Scientist: A lone proline sits in a loop at this site, beside helices rich in glycine and leucine. The target is an antibiotic biosynthesis monooxygenase domain-containing protein from Actinomycetes.

Its sequence is: MSAVIVVATISPQPGKEDEVRAAILTAIDKVHQEPGCELYALHQSATGNEFVMIEKWETADALKVHGGAPALTELGGAIGGLLAGPLDVKTFTAVPAGDADKGAL

The starting minibinder, our first incumbent, is: EEILTDEEVKRFIYFFQFLGQYRGLTKEEQEELAEYMKEEAKKKGKVTYKDLYKIYKEAYYLIKNQ

Predicted structure:
């Protein structure tokens, strides 16, 4: 069983970026309490129009539980109507290299 | 609870496809999920987010049991 890295991309409608960001920030505290959450870190694109959540989950099962957990259900109610298009979730396993602090999440 | 417009239903379905991705749905299964949800929302006529969430749970169950 290995940790799973996730890159989730969220694309707000033009002009809804601040509202989407605020809703995501509210969800983060709850996600950090979920079993197996090792990283859940929000990033905004340089142009401001997209967000990326970079995540680390202890196991694939923890990630699956996250997908059904209250934090995401509540987030959906807040932002589902504000999205520009499809959202994306890509999963990865680490390929550690070099410095332990710099070469893996 | 707010009744969703047709455009809002489309946007909320994007979010449910996102939830499905976390739970292991393939791209094909995500398309099946979206089609099922659109049809069920249309049959119901007036839908809220809670209605869509119930429809999502039904869709997910059916897809995983095919």
């Amino acid at each position: 069983m290995s940790a799973v890295i996730v890159v989730a991309t969220i694309s707000p409608q033009p002009g809804k970026e601040d509202e989407v960001r605020a809703a995501i920030l509210t969800a983060i505290d709850k996600v950090h309490q979920e079993p197996g959450c090792e990283l859940y870190a929000l990033h905004q694109s340089a142009t401001g129009n997209e967000f990326v959540m970079i995540e680390k989950w202890e196991t694939a099962d923890a990630l699956k539980v996250h997908g059904g957990a209250p934090a995401l259900t509540e987030l959906g109610g807040a932002i589902g109507g504000l999205l520009a298009g499809p959202l994306d979730v890509k999963t990865f396993t680490a390929v550690p290299a070099g410095d332990a602090d710099k070469g893996a999440l | 609870e707010e009744i969703l417009t047709d455009e809002e239903v489309k946007r909320f379905i994007y979010f449910f496809q996102f939830l499905g991705q976390y739970r292991g749905l393939t791209k094909e299964e995500q398309e099946e999920l979206a089609e099922y949800m659109k049809e069920e929302a249309k049959k119901k006529g007036k839908v809220t987010y809670k209605d869509l969430y119930k429809i999502y749970k039904e869709a997910y169950y059916l897809i995983k049991n095919q």

Colleague: That proline is the target's Pro86, and the binder approaches the site mainly with its first helix. Every structure and binding effect we discuss is computed, not measured.

Scientist: Is glutamine in place of the binder's Arg23 expected to enhance or reduce affinity?

Colleague: Expected to enhance it, so this design becomes the incumbent. Arginine lies against the target's Lys64 and Gly67, whereas glutamine hydrogen-bonds to the Lys64 backbone. A neutral amide probably suits a lysine neighbor better than another positive charge does.

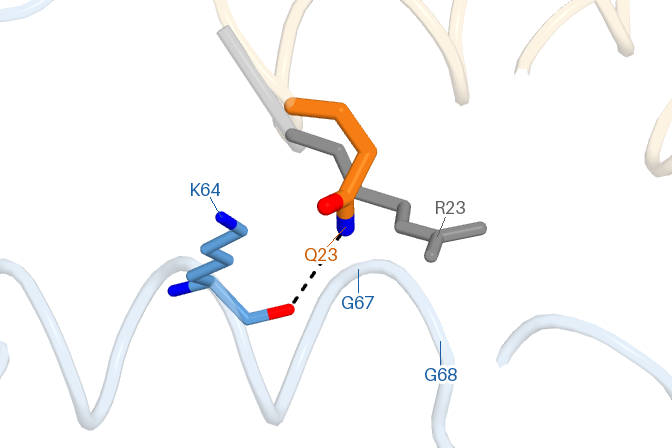
Glutamine (orange) in place of Arg23 (gray), with target Lys64, Gly67 and Gly68 in blue. Throughout, dashed lines are the polar contacts of just the one model drawn; the discussion ignores those that don't recur across predictions.

Scientist: How would you classify lysine in place of Arg11, methionine in place of Leu19 and asparagine in place of Gln21, together?

Colleague: Strongly detrimental, by prediction. In the incumbent, Arg11 hydrogen-bonds to the backbone of target Leu83, Leu19 touches Leu72, and Gln21 bonds to the backbone of Leu87 and Val89. The variant has no reliable pose, and I can't single out a cause.

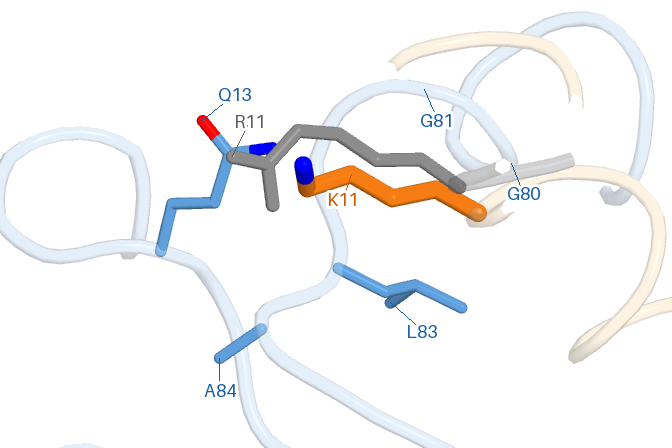
Lysine in place of Arg11, near target Gln13, Gly81 and Leu83.

Scientist: Is aspartate in place of Gln23 worth synthesizing for tighter binding?

Colleague: No, it is predicted to bind far worse. Aspartate loses the backbone hydrogen bond and only grazes the target's Lys64 and Gly67, while binder Phe15 leaves target Leu83. Opposite charge looks attractive beside a lysine, but this side chain may be too short to benefit.

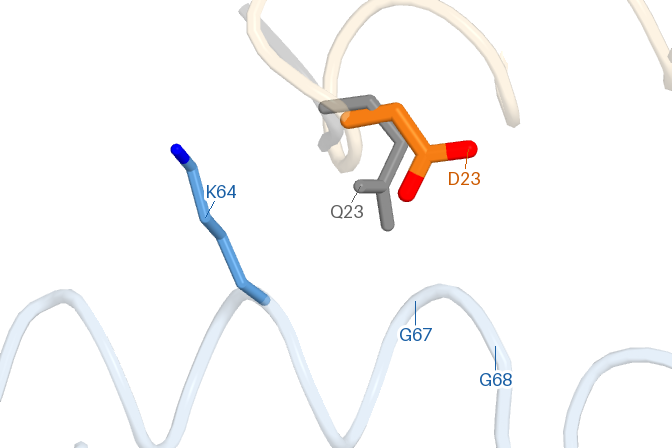
Aspartate in place of Gln23, near target Lys64 and Gly67.

Scientist: Assume glycine in place of Tyr14. Is binding predicted to drop?

Colleague: Yes, steeply. Tyrosine covers the target's Gly85 and Pro86, and with glycine the binder finds no dependable position. Aromatic rings pack well on proline, so losing that cover probably matters, and glycine may also loosen the helix.

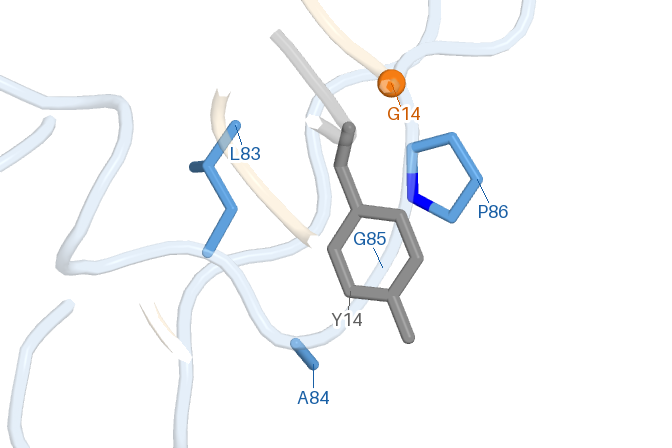
Glycine in place of Tyr14, near target Gly85 and Pro86.

Scientist: Does asparagine in place of Tyr14 hurt binding?

Colleague: Yes, the prediction is that it hurts badly. Again the pose is uncertain. A small polar side chain apparently cannot replace a broad ring over the target's loop.

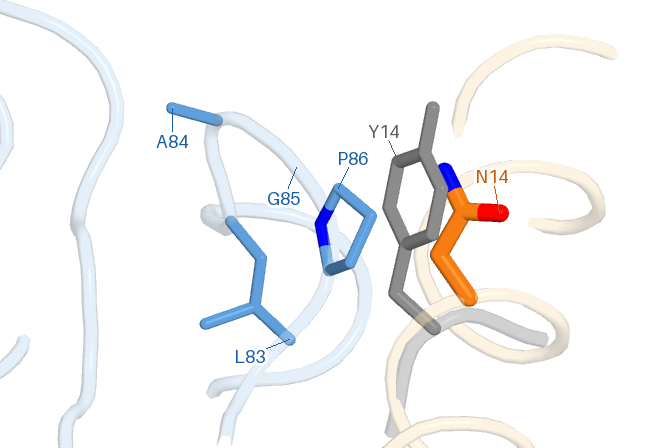
Asparagine in place of Tyr14, laid onto the earlier design's pose near target Gly85 and Pro86.

Scientist: Should glutamate in place of Tyr14, with leucine in place of Phe18, enhance or reduce affinity?

Colleague: It is expected to reduce it greatly. The design gives up both the ring over target Pro86 and the one against Ala8, Leu87 and Val89, and no convincing complex emerges. Either loss could be responsible.

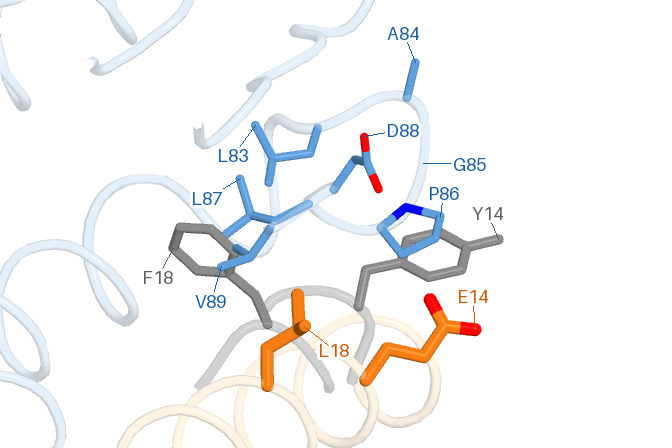
Glutamate in place of Tyr14 and leucine in place of Phe18, near target Pro86, Leu87 and Val89.

Scientist: Is threonine in place of Arg11, with lysine in place of Tyr22, enhancing, neutral or detrimental?

Colleague: Computed to be very detrimental. Threonine bonds to the backbone of target Gly80 instead of Leu83. Lysine forms a salt bridge with Glu55 and a hydrogen bond with His66, but lacks tyrosine's packing on Leu63, Leu72 and Val89. The new polar contacts apparently don't repay what the pair loses.

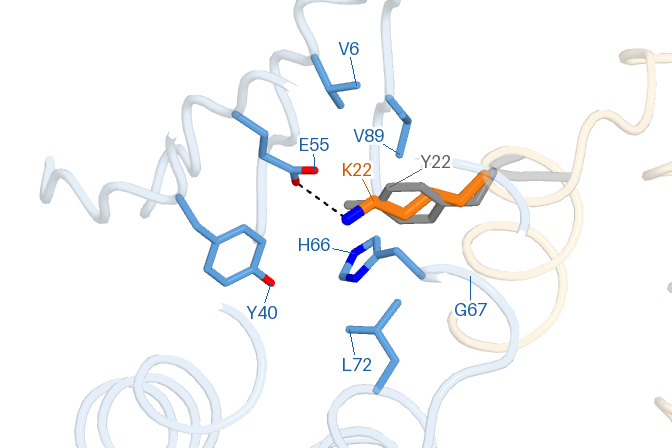
Lysine in place of Tyr22, near target Glu55 and His66.

Scientist: For tighter binding, is it worth making tryptophan in place of Tyr14, with leucine in place of Tyr22?

Colleague: Likely so: predicted binding improves, and both changes enter the incumbent. Tryptophan extends the cover of the target's loop from Gly85 and Pro86 to Leu83 and Ala84. Leucine touches only Gly67, giving up tyrosine's hydrogen bond to Glu55, while binder Phe15 gains Ile79 and Phe18 gains Leu72. Broader loop coverage may help, but this design can't divide the credit.

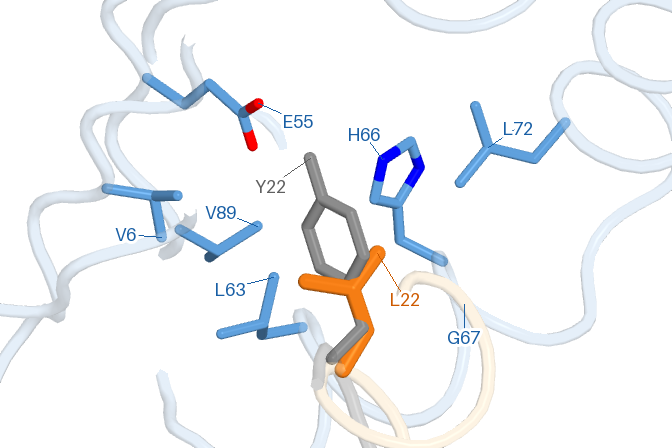
Leucine in place of Tyr22, near target Glu55, His66 and Gly67.

Scientist: Suppose tyrosine in place of Phe12 and phenylalanine in place of Tyr53. Does predicted binding fall?

Colleague: No, it stays about level, and the incumbent stands. Tyr12 keeps the packing on target Gly77, Gly80 and Gly81 and adds a hydrogen bond to the Gly77 backbone. Either ring at position 53 rests on Thr73. Neither hydroxyl seems decisive, though their effects could cancel.

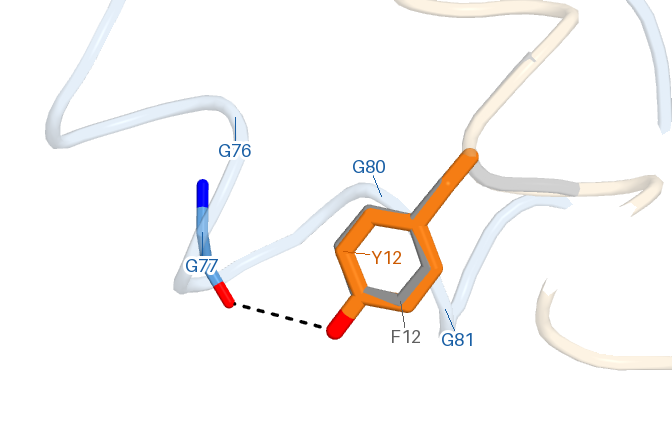
Tyrosine in place of Phe12, near target Gly77, Gly80 and Gly81.

Scientist: Is binding hurt by phenylalanine in place of Arg11, glutamine in place of Leu19 and phenylalanine in place of Tyr49?

Colleague: Yes, severely in the prediction. The incumbent has Arg11 against target Gln13 and Gly81, Leu19 against Leu72, and Tyr49 hydrogen-bonded to the backbone of Thr73 and Gly77. Phenylalanine cannot make those bonds, but without a trustworthy pose the cause stays open.

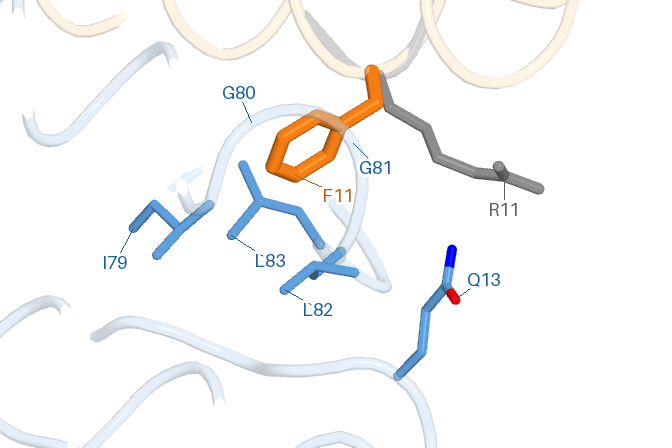
Phenylalanine in place of Arg11, laid onto the earlier design's pose near target Gln13 and Gly81.

Scientist: Which way is affinity expected to move with serine in place of Arg11 and leucine in place of Phe16?

Colleague: It is expected to fall sharply. Serine bonds to the backbone of target Gly80 and Leu83 but loses Gln13, and binder Tyr49 loses its bond to Thr73. Position 16 has no steady target contact either way. Arginine's reach may matter, or Phe16 may support the binder's fold.

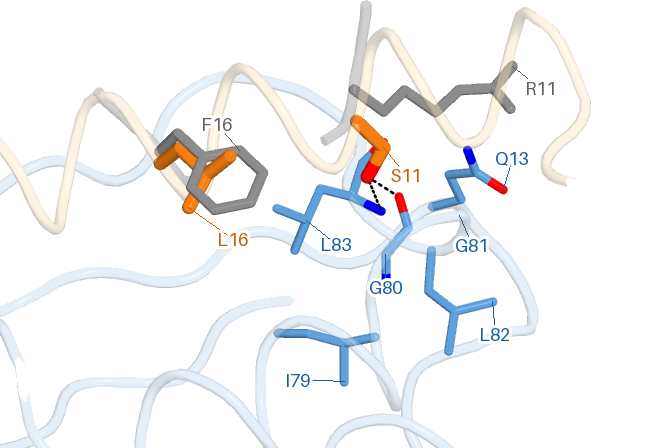
Serine in place of Arg11 and leucine in place of Phe16, with target Gln13, Gly80 and Leu83.

Scientist: How do you class histidine in place of Phe12, asparagine in place of Gln21 and leucine in place of Tyr53?

Colleague: Predicted to be enhancing, and all three carry forward. Histidine keeps a ring on the target's glycines and adds hydrogen bonds to the backbone of Gly76 and Gly81. Glycine leaves backbone exposed, which plausibly suits a polar ring. Asn21 loses glutamine's bond to Val89, Leu53 still meets Thr73, and binder Phe15 trades Leu72 for Leu75 and Leu87. No single change can claim the gain.

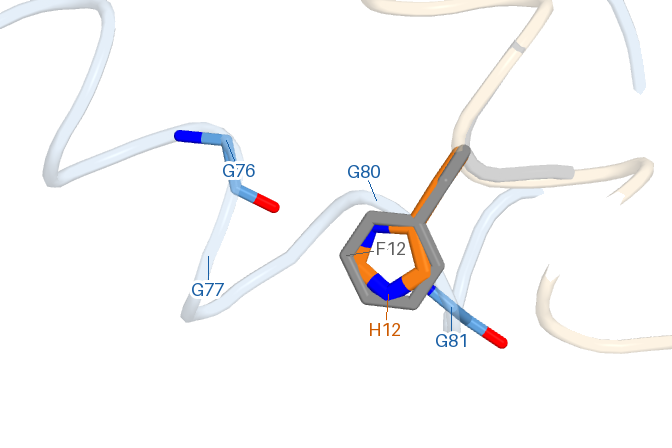
Histidine in place of Phe12, near target Gly76, Gly77, Gly80 and Gly81.

Scientist: Would glycine in place of Phe18, with valine in place of Ile63, be worth synthesizing?

Colleague: No, predicted binding is worse. Phenylalanine packs against the target's Leu72, Leu87 and Val89, while glycine hardly reaches the latter two. Binder Asn21 and Leu22 pick up Val89, apparently without compensating. Binder position 63 has no lasting target contact, so the missing ring is the likelier cause.

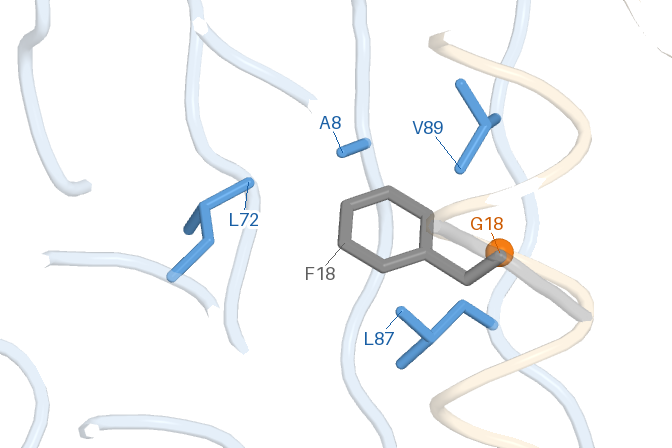
Glycine in place of Phe18, near target Leu72, Leu87 and Val89.

Scientist: Assume tyrosine returns in place of Leu22. Is binding predicted to drop?

Colleague: Yes, it is predicted to drop. Where leucine touches only target Gly67, tyrosine regains the hydrogen bond to Glu55 and packs on Leu63, His66, Leu72 and Val89 as well. The contacts don't explain the result, but this lone change shows that leucine is favored in this background.

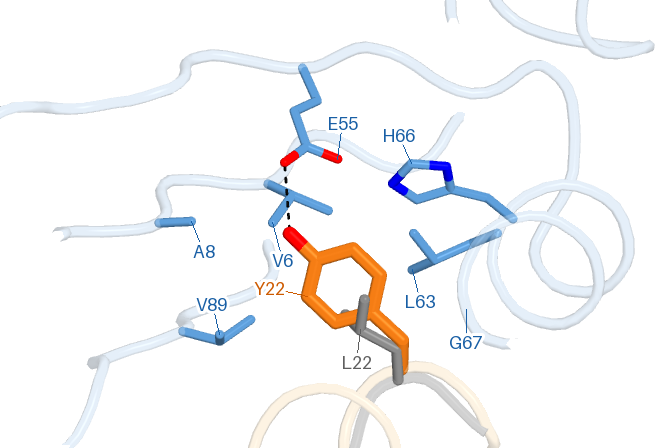
Tyrosine in place of Leu22, near target Glu55, Leu63, His66 and Val89.

Scientist: Does tyrosine in place of Arg11, with leucine in place of Phe18, hurt binding?

Colleague: Yes, the modelled loss is large. Tyr11 keeps target Gly81 but loses Gln13, and Leu18 keeps Leu87 and Val89 but loses Leu72. Binder Trp14 also slips off Leu83 and Ala84, suggesting the pair disturbs how the helix sits.

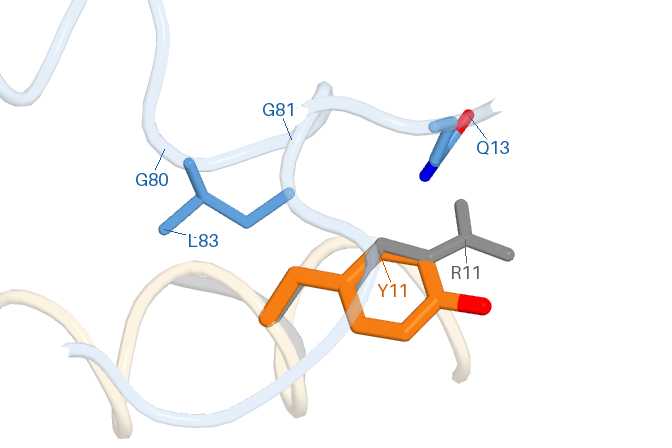
Tyrosine in place of Arg11, near target Gln13 and Gly81.

Scientist: Are leucine in place of Phe15, asparagine in place of Phe18 and leucine in place of Tyr49 expected to enhance or reduce affinity?

Colleague: Together they are expected to reduce it drastically. Phe15 lies among the target's Leu75, Ile79, Leu83 and Leu87, Phe18 fills the adjoining hydrophobic patch, and Tyr49 bonds to backbone. The variant has no credible pose, probably because too much support goes at once.

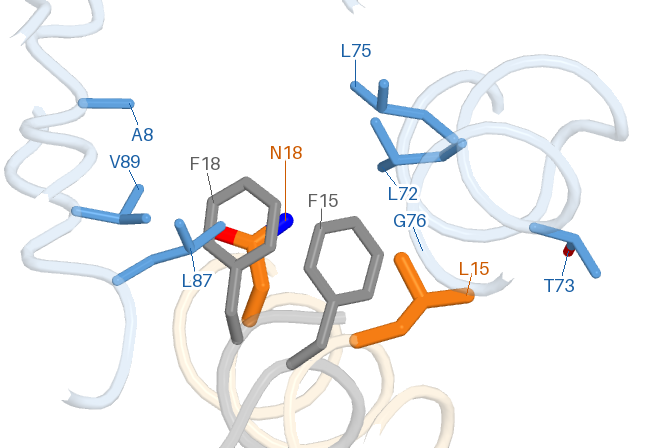
Leucine in place of Phe15 and asparagine in place of Phe18, near target Leu72, Leu75 and Leu87.

Scientist: How would you classify tryptophan in place of Gln23, with alanine in place of Tyr60?

Colleague: Detrimental, as computed. In the incumbent, Gln23 rests on target Gly67, while tryptophan lies on Lys64 instead. Alanine loses tyrosine's faint contact with that lysine. These small shifts don't clearly account for the decline.

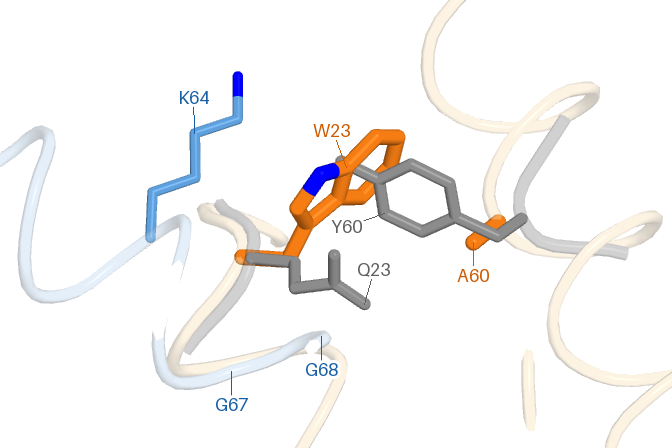
Tryptophan in place of Gln23 and alanine in place of Tyr60, near target Lys64 and Gly67.

Scientist: Is it worth making alanine in place of Gly20, valine in place of Leu33 and lysine in place of Glu35?

Colleague: Probably not, since predicted binding is about unchanged, so the incumbent stays. None of these positions steadily touches the target, before or after. The binder's own Lys64 comes near the target's Lys64, with no evident net cost.

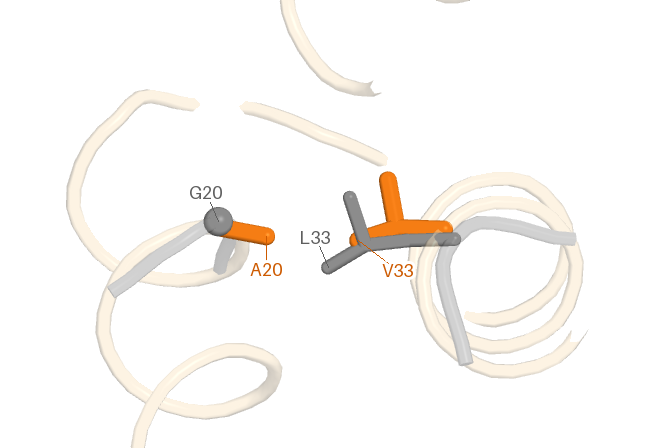
Alanine in place of Gly20 and valine in place of Leu33, with no target residue close enough to draw.

Scientist: Assume glycine in place of Phe18 and arginine in place of Gln23. Is binding predicted to drop?

Colleague: Yes, it is predicted to weaken. Glycine again leaves the target's hydrophobic patch nearly bare. Arginine reaches Lys64 and Gly68 as well as Gly67, but puts like charges together. Either change could contribute.

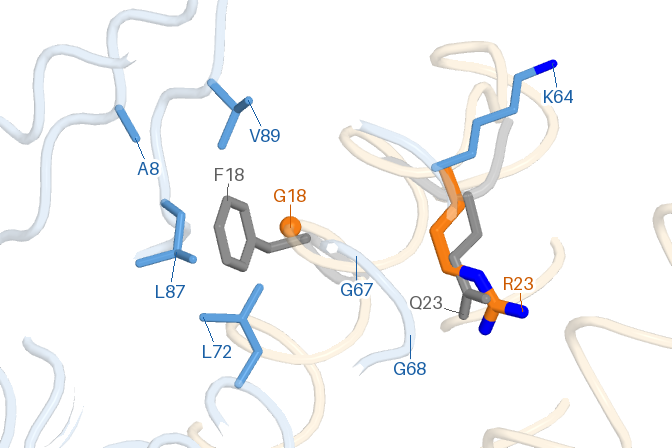
Glycine in place of Phe18 and arginine in place of Gln23, near target Lys64, Gly67, Leu72 and Val89.

Scientist: Which design is best overall?

Colleague: The incumbent carrying His12, Trp14, Asn21, Leu22, Gln23 and Leu53. It is predicted to bind far better than the start, with a confidently modelled interface.

Its sequence is: EEILTDEEVKRHIWFFQFLGNLQGLTKEEQEELAEYMKEEAKKKGKVTYKDLLKIYKEAYYLIKNQ

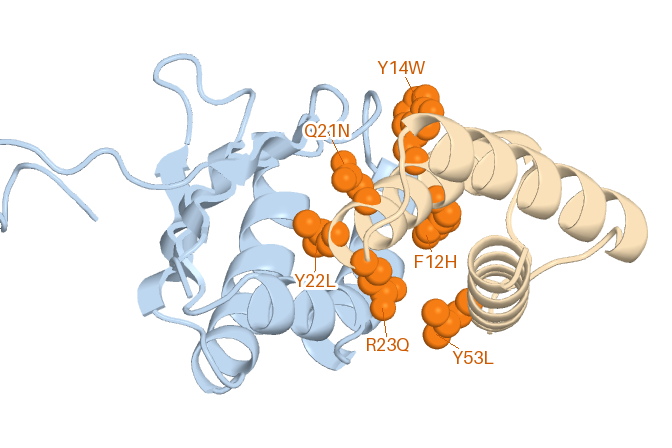
The final complex, with the target pale blue, the binder pale orange and side chains that differ from the start as orange spheres.

Scientist: So what does this target want from a binder?

Colleague: The predictions favor a row of rings along the binder's first helix: a large aromatic at 14 over the target's proline loop, phenylalanines at 15 and 18 against its hydrophobic side chains, and a ring such as histidine at 12 on its glycines. They favor leucine over tyrosine at 22 and neutral glutamine at 23. The best design also keeps Arg11 against target Gln13, Leu19 against Leu72 and Tyr49 bonded to backbone. Every design replacing one of those three fares far worse, though always with other changes present.

The predictions argue against small or polar residues at 14, aspartate or arginine at 23 and, less cleanly, a smaller side chain at 18. They also warn against choosing a residue just because it adds contacts or hydrogen bonds.